# Mutating a minibinder against a DUF721 domain-containing protein

The target is a bacterial DUF721 domain-containing protein.

Target sequence: MSFQTLKKTLLTSSLITKHGLRKQIEAAVVVEEAQKTLAKVCDDAVAERVRAHSVRAGILVYVTASSPAASEVRARAGEIVRHLAKVLGTTVVKTIIVRIS

Starting binder: SKEEDKEFIKELKKFLKMAIKEYNKAKKGKDPFKARTARAIINILRKYLQAMLEKEKKEAEAQ

Modelled complex:
């Protein structure tokens, strides 16, 4: 059993969907993929300074204390969205917001 | 129904066992993002399982 199989099994379960857990599990999976996408689309330095925080209603929030890192993520937001759509097999994330904390 | 509740409990236990296994693999493999995600899934499943078991207990006591 792989981590990918776990994610797929949970997100396709009729019982998970019927009892309203799908959205919570999906959000956790999307946040994990969003974090991995920073290293792939941007670089490791950005990924060290930026955290994938949450997703709601198609909006993915990244948080960072670094203004240069925030600028880099914003500049590549379209690439991040496209990469996530490819990896997830669906367009769950439509918009990226980067908050400086 | 009681039959649907029992099936949901069984599936929650199955998924929880799977998620714990993946969490342990991710920790052993030093993959902190996978481990964080598996833990989040565990927490969600555990909360619902506990709620369902409590519901089942209360229904049994009421009969």
């Amino acid at each position: 059993m792989s981590f990918q199989t776990l994610k797929k099994t949970l997100l396709t379960s009729s019982l998970i969907t019927k009892h309203g857990l799908r959205k919570q599990i999906e959000a956790a999976v999307v946040v994990e993929e969003a974090q991995k996408t920073l290293a792939k689309v941007c670089d490791d330095a950005v990924a060290e300074r930026v955290r994938a925080h949450s997703v709601r209603a198609g909006i993915l929030v990244y948080v960072t204390a670094s203004s240069p890192a925030a600028s880099e993520v914003r500049a590549r937001a379209g690439e991040i969205v496209r990469h996530l759509a490819k990896v997830l097999g669906t367009t769950v994330v439509k918009t990226i917001i980067v908050r400086i904390s | 129904s009681k039959e649907e509740d029992k099936e949901f409990i069984k599936e929650l236990k199955k998924f929880l066992k799977m998620a714990i296994k993946e969490y342990n693999k991710a920790k052993k493999g030093k993959d902190p993002f996978k481990a964080r995600t598996a833990r989040a899934i565990i927490n969600i499943l555990r909360k619902y399982l506990q709620a369902m078991l409590e519901k089942e207990k209360k229904e049994a006591e009421a009969q």

All structures and outcomes here are computed predictions, and none has been confirmed by experiment.

## The contact with target Leu15

Is E11L/L45V worth pursuing over the starting binder, the initial baseline?

Result: No, it is predicted to bind worse. In the baseline, binder Glu11 rests against target Leu15, while binder Leu45 grazes target Leu10, Ile16 and Leu21. The mutant cannot be placed reliably, and neither mutation can be singled out.

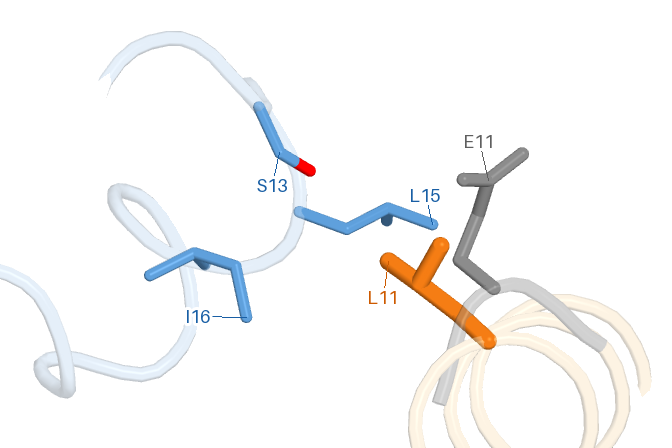
E11L near target Ser13, Leu15 and Ile16, with the old side chain gray, the new one orange and target residues blue. Throughout, dashed lines are the polar contacts of just the one model drawn; the text follows the consensus of the predictions, so the two can differ.

Imagine a design differing from the baseline only by E11I. How would its affinity compare?

Result: Predicted affinity is lower. Isoleucine might seem a natural partner for target Leu15, yet no dependable binding arrangement emerges. Glutamate may better suit this binder helix, as β-branched residues form helices less readily.

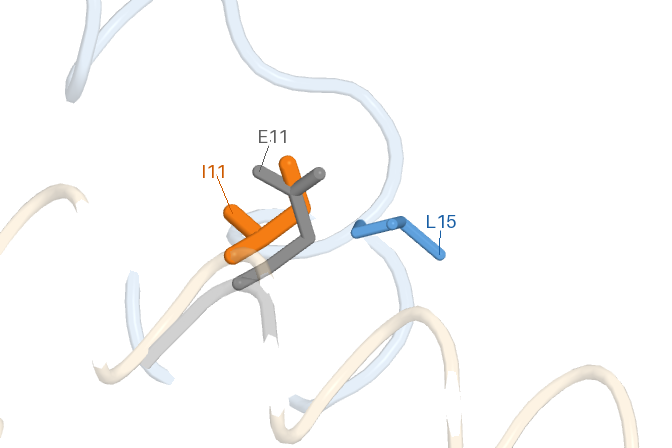
E11I beside target Leu15.

## Binder helix 2 and neighboring helix 1 contacts

Would R36L bind more weakly than the baseline, or more strongly?

Result: More weakly, the prediction suggests. Binder Arg36 only brushes target Val31, Gln35 and Ala52, and leucine keeps no lasting contact. Such light contacts do little to explain the decline.

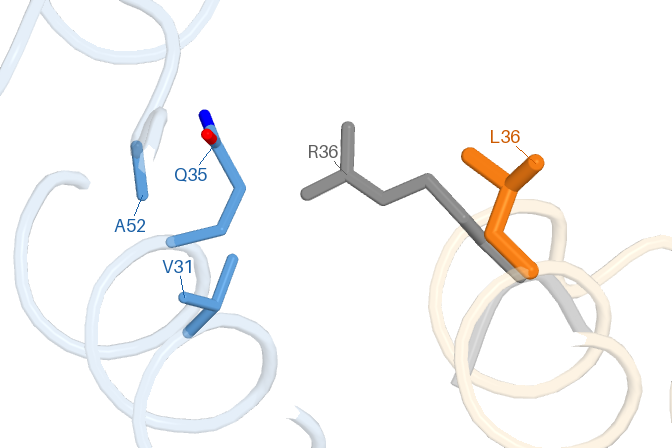
R36L with target Val31, Gln35 and Ala52.

What effect does K34R have on affinity?

Result: No discernible effect is predicted, so the baseline stays. Either side chain lies against target Phe3. Arginine also sits near the similarly charged target Lys36, and binder Met18 loses target Thr9, apparently at little net cost.

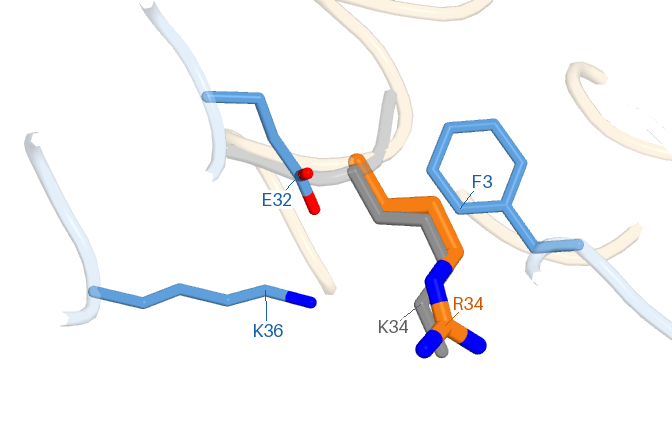
K34R with target Phe3, Glu32 and Lys36.

Does F15Y/K34T retain, exceed or fall short of the baseline's binding?

Result: It is predicted to exceed it and becomes the baseline. Binder Tyr15 keeps phenylalanine's contacts with target Thr9, Leu10, Ser13 and Ile16, adding a hydrogen bond to Ser13. Binder Thr34 still touches target Phe3, now joined by binder Ile41, while binder Met18 loses target Thr9. A hydroxyl-bearing ring plausibly suits the partly polar patch around target Ser13, but either mutation could be responsible.

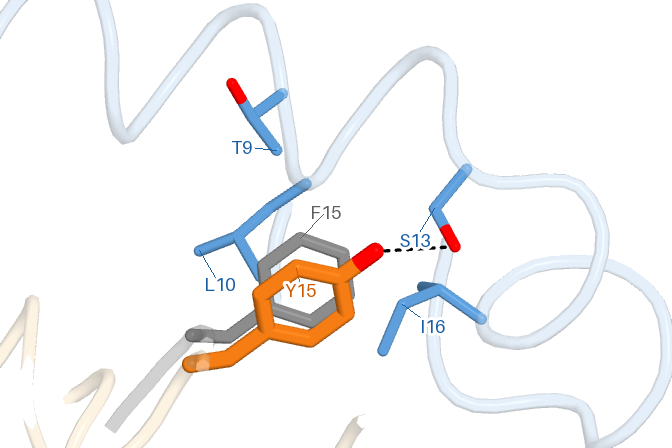
F15Y with target Thr9, Leu10, Ser13 and Ile16.

Is E22M/I44V worth pursuing for binding?

Result: No, modelled binding is far worse, with no trustworthy placement. Baseline Glu22 contacts target Ser2, Phe3 and Leu6 and hydrogen-bonds to the Phe3 backbone; binder Ile44 meets target Gln24 and Ile25. Methionine lacks the carboxylate and valine is shorter, so both sites may suffer.

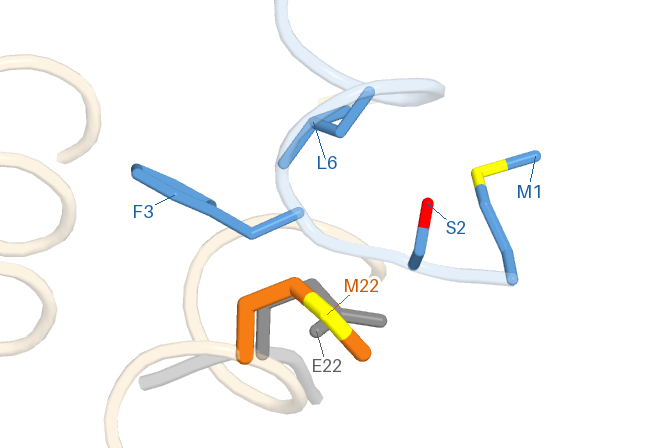
E22M with target Met1, Ser2, Phe3 and Leu6.

## Around target Leu21

Suppose Y48E is the only change to the baseline. How would affinity compare?

Result: Computed affinity is higher, and Y48E is kept. Binder Glu48 still touches target Leu21 but gives up tyrosine's packing and hydrogen bond with target Gln24. Elsewhere, binder Arg36 gains target Arg51 and binder Phe8 loses target Leu21. These contacts do not readily explain the gain.

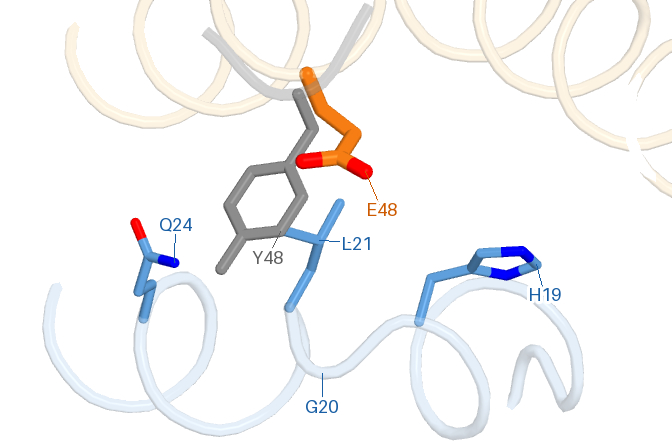
Y48E with target His19, Gly20, Leu21 and Gln24.

Would L45K/E48S weaken or strengthen binding?

Result: It is predicted to weaken it greatly, leaving no reliable complex. Baseline Leu45 lightly touches target Ile16 and Ile25, and binder Glu48 meets target Leu21. Lysine may bring charge into nonpolar surroundings, while serine may be too short to reach.

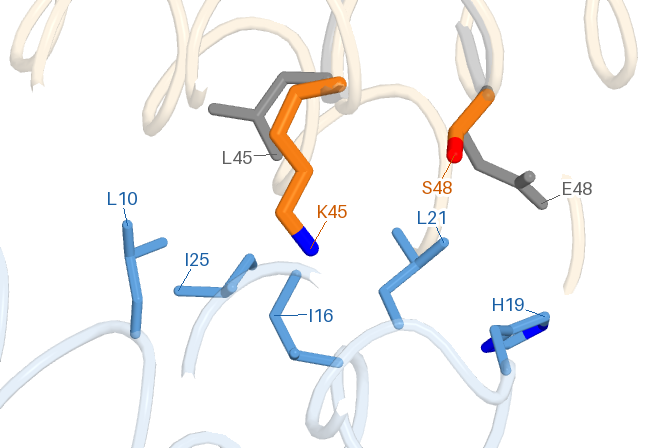
L45K/E48S laid onto the earlier design's pose, with target Leu10, Ile16, His19, Leu21 and Ile25.

How does M18D/E48Y affect affinity?

Result: Predicted affinity decreases. Binder Met18 touches target Met1 and Leu6, whereas the shorter, charged aspartate reaches only Met1. Binder Tyr48 recovers its hydrogen bond to target Gln24. Binder Phe8 and Ala38 gain target Leu21 and Phe3, respectively, but binder Arg36 loses its packing against target Arg51. Undoing the favorable Y48E may account for some or all of the decline.

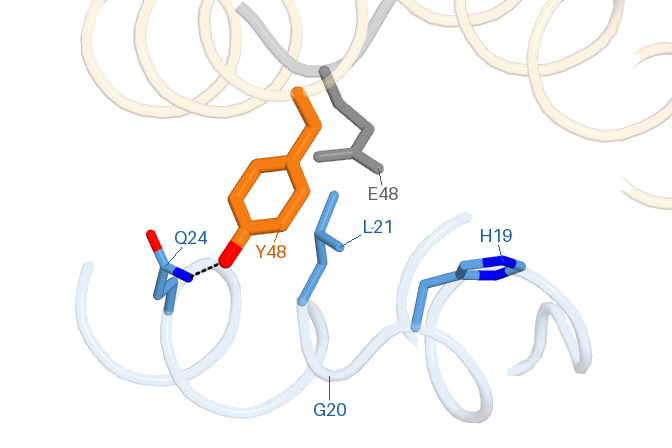
E48Y with target His19, Gly20, Leu21 and Gln24.

## Across the two binder helices

Does Y15D/R36K match, surpass or trail the baseline?

Result: It roughly matches it in predicted binding and is not adopted. Binder Asp15 trades tyrosine's patch around target Ser13 for a salt bridge to target Lys18. Binder Lys36 trades target Arg51 and Ala52 for target Val29 and a salt bridge to target Glu33. The binder sits differently, so the tie says little about these mutations in the original arrangement.

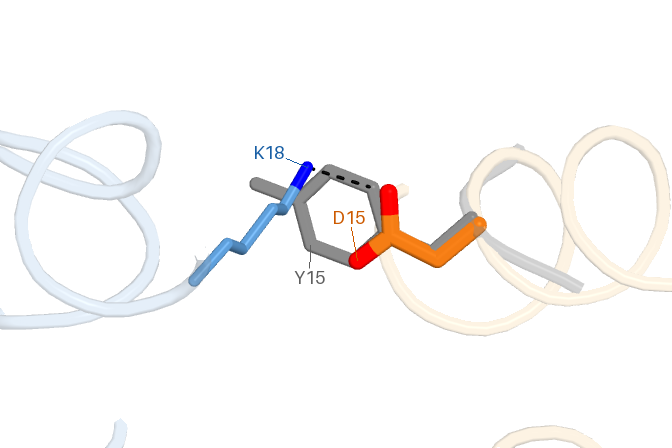
Y15D with target Lys18, the old binder laid onto the new pose.

Is F8H/T37M a design to pursue?

Result: No, it is expected to bind far worse. Binder His8 keeps target His19 but loses Leu15. Binder Met37 keeps target Phe3 and Glu32 while exchanging Ala28 for Val29. New contacts form elsewhere, but binder Arg36 loses its hydrogen bond to the target Ala52 backbone. Methionine may be too bulky here, though its effect is not isolated.

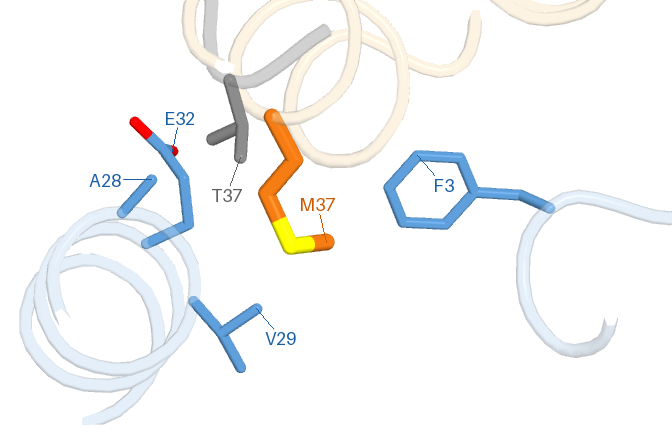
T37M with target Phe3, Ala28, Val29 and Glu32.

Picture the baseline with only E59Q added. How would affinity compare?

Result: Modelled affinity is comparable, and the baseline stands. Neither side chain makes lasting contact with the target.

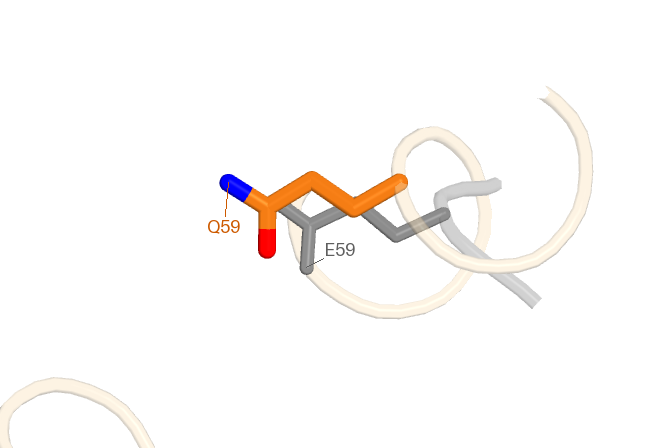
E59Q, with no target residue close enough to draw.

Would F33E bind more weakly or more strongly?

Result: More strongly, by prediction, and it becomes the baseline. Binder Glu33 preserves phenylalanine's contact with target Gln35 and adds a salt bridge to target Arg51, while binder Ala38 gains target Phe3. The negative charge may ease repulsion between target Arg51 and nearby binder Arg36.

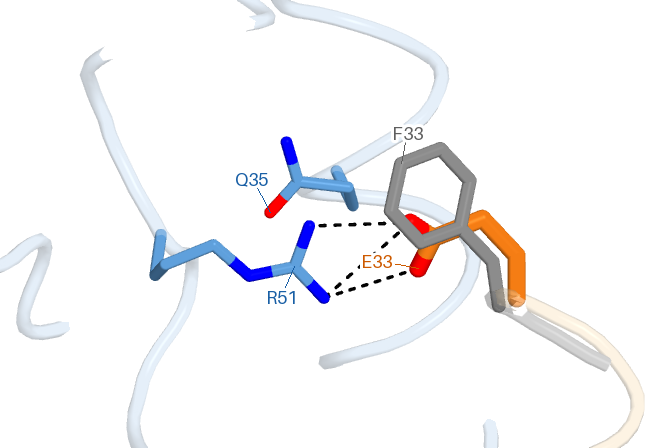
F33E with target Gln35 and Arg51.

## The target's N-terminal region

What does E22D/A38V do to affinity?

Result: Computed affinity falls sharply. Binder Asp22 reaches only target Ser2, losing Phe3, Leu6 and the backbone hydrogen bond. Binder Val38, like alanine, touches target Phe3. Aspartate seems too short despite keeping the charge, although valine's extra bulk could also contribute.

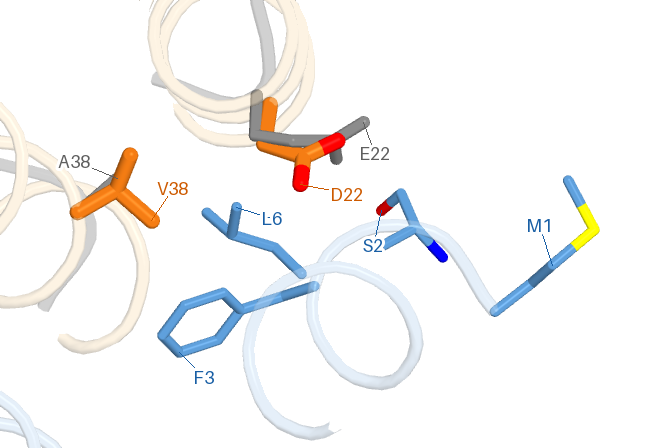
E22D/A38V with target Met1, Ser2, Phe3 and Leu6.

Does E22K/L45Y retain, exceed or fall short of baseline binding?

Result: It is predicted to fall far short, and its placement is uncertain. Lysine's side chain cannot accept the hydrogen bond that binder Glu22 takes from the target Phe3 backbone. Tyrosine may also crowd the site where binder Leu45 skims target Ile16.

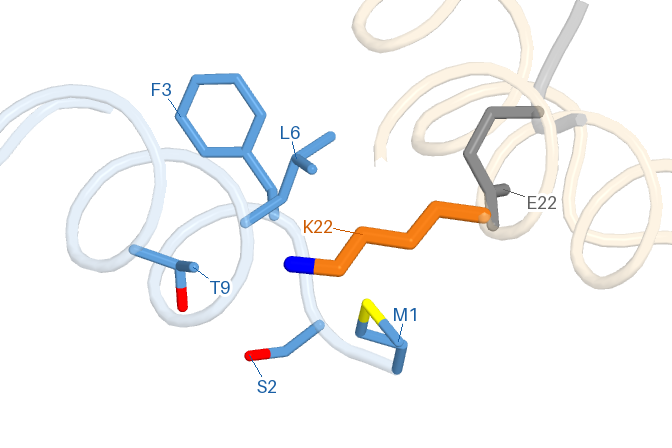
E22K with target Met1, Ser2, Phe3, Leu6 and Thr9.

Is F8T/M18Q worth pursuing?

Result: Yes, it is predicted to bind better, and both mutations carry forward. Each position keeps its partners: target Leu15 and His19 for binder Thr8, and target Met1 and Leu6 for binder Gln18. Binder Leu12 and Ile44 gain target Leu15 and Leu21, respectively, and binder Glu48 now hydrogen-bonds to target His19. Together the mutations may let the helices settle more snugly against the target.

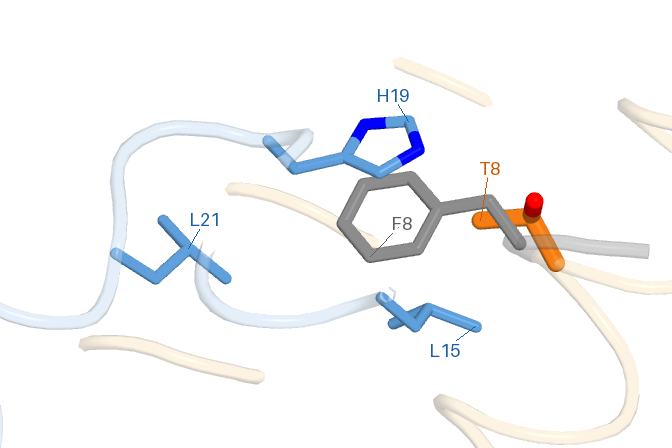
F8T with target Leu15, His19 and Leu21.

## The binding face of helix 2

If a design differs from the baseline only by L45I, how does its affinity compare?

Result: Predicted affinity is roughly unchanged, so leucine stays. Binder Leu45 grazes target Ile16 and Leu21, whereas isoleucine grazes target Leu10; binder Glu22 also loses target Ser2. A similarly sized nonpolar residue appears tolerated.

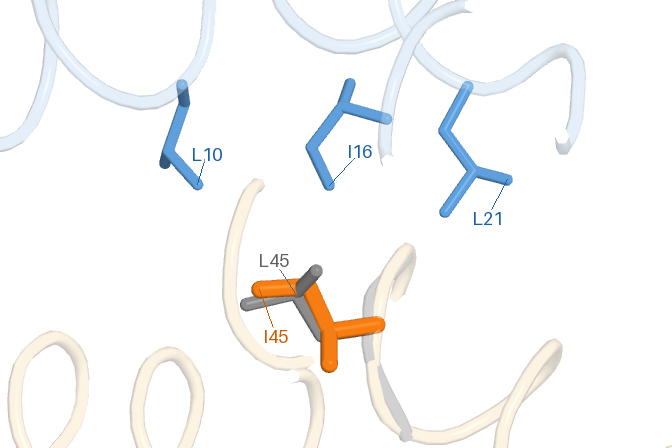
L45I with target Leu10, Ile16 and Leu21.

Would T37K make binding weaker or stronger?

Result: Far weaker, according to the prediction. Binder Thr37 nestles against target Phe3, Ala28 and Glu32, but lysine keeps only Phe3 and forms no salt bridge with Glu32. Among other shifts, binder Tyr15 loses target Thr9 and binder Glu33 loses target Gln35. As with methionine, a long side chain seems to fit poorly.

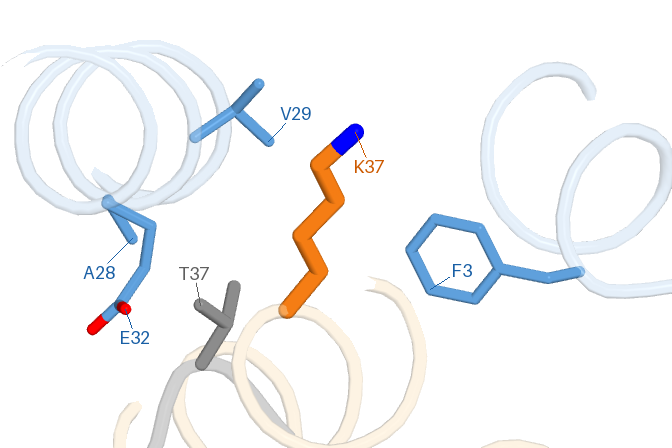
T37K with target Phe3, Ala28, Val29 and Glu32.

What is the effect of E33R/E48R on affinity?

Result: Modelled affinity drops steeply. Binder Glu33 rests against target Gln35, whereas arginine merely brushes target Glu32 and Gln35. Binder Arg48 keeps target Leu21 but loses the hydrogen bond to target His19, and binder Arg36 parts from target Arg51. Repulsion near Arg51 and the lost bond could both contribute.

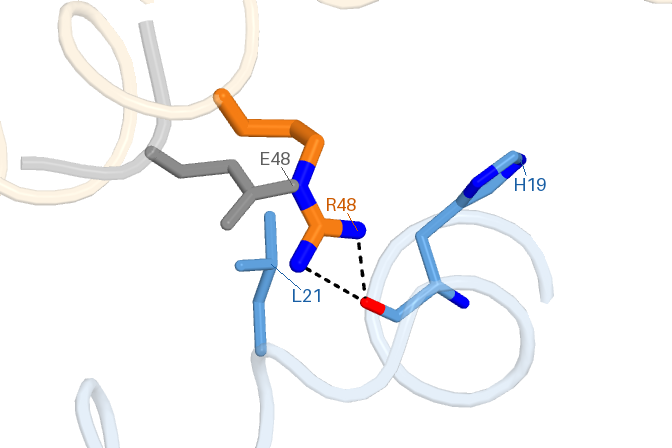
E48R with target His19 and Leu21.

## The whole interface

The best design carries F8T/F15Y/M18Q/F33E/K34T/Y48E and is predicted to bind far better than the start, with a confidently modelled interface.

Final binder: SKEEDKETIKELKKYLKQAIKEYNKAKKGKDPETARTARAIINILRKELQAMLEKEKKEAEAQ

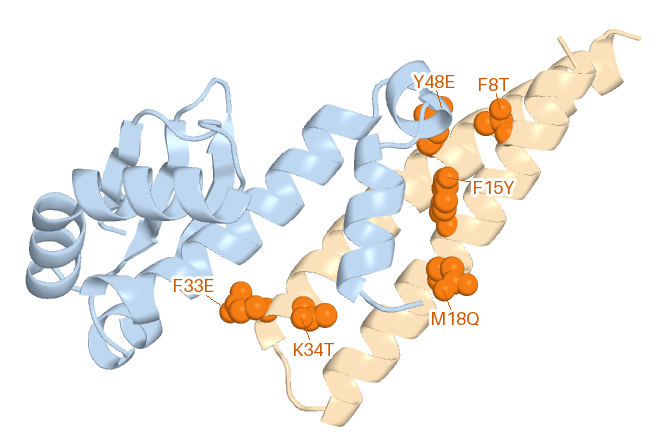
The final complex, with the target pale blue, the binder pale orange and side chains that differ from the start as orange spheres.

The predictions favor a binder that surrounds target Phe3, with Glu22 reaching its backbone and Thr34, Thr37, Ala38 and Ile41 packed around it. Keeping position 37 compact has direct support from a single mutation. Binder Leu12, Tyr15 and Ile44 cover the target's nonpolar surface from Leu10 to Ile25, with the tyrosine also hydrogen-bonding to target Ser13. Neutral, polar binder Thr8 and Gln18 are favored as a pair.

Glutamate is preferred at binder positions 11, 33 and 48, although the salt bridge from position 33 is absent in the final model. Arginine fares better than leucine at binder position 36, and leucine or isoleucine suits 45.

The predictions argue against long side chains at binder position 37 and branched nonpolar ones at 11. On evidence from paired mutations only, they also discourage replacing binder Glu22, putting charge or a large ring at 45, and making 33 and 48 positive.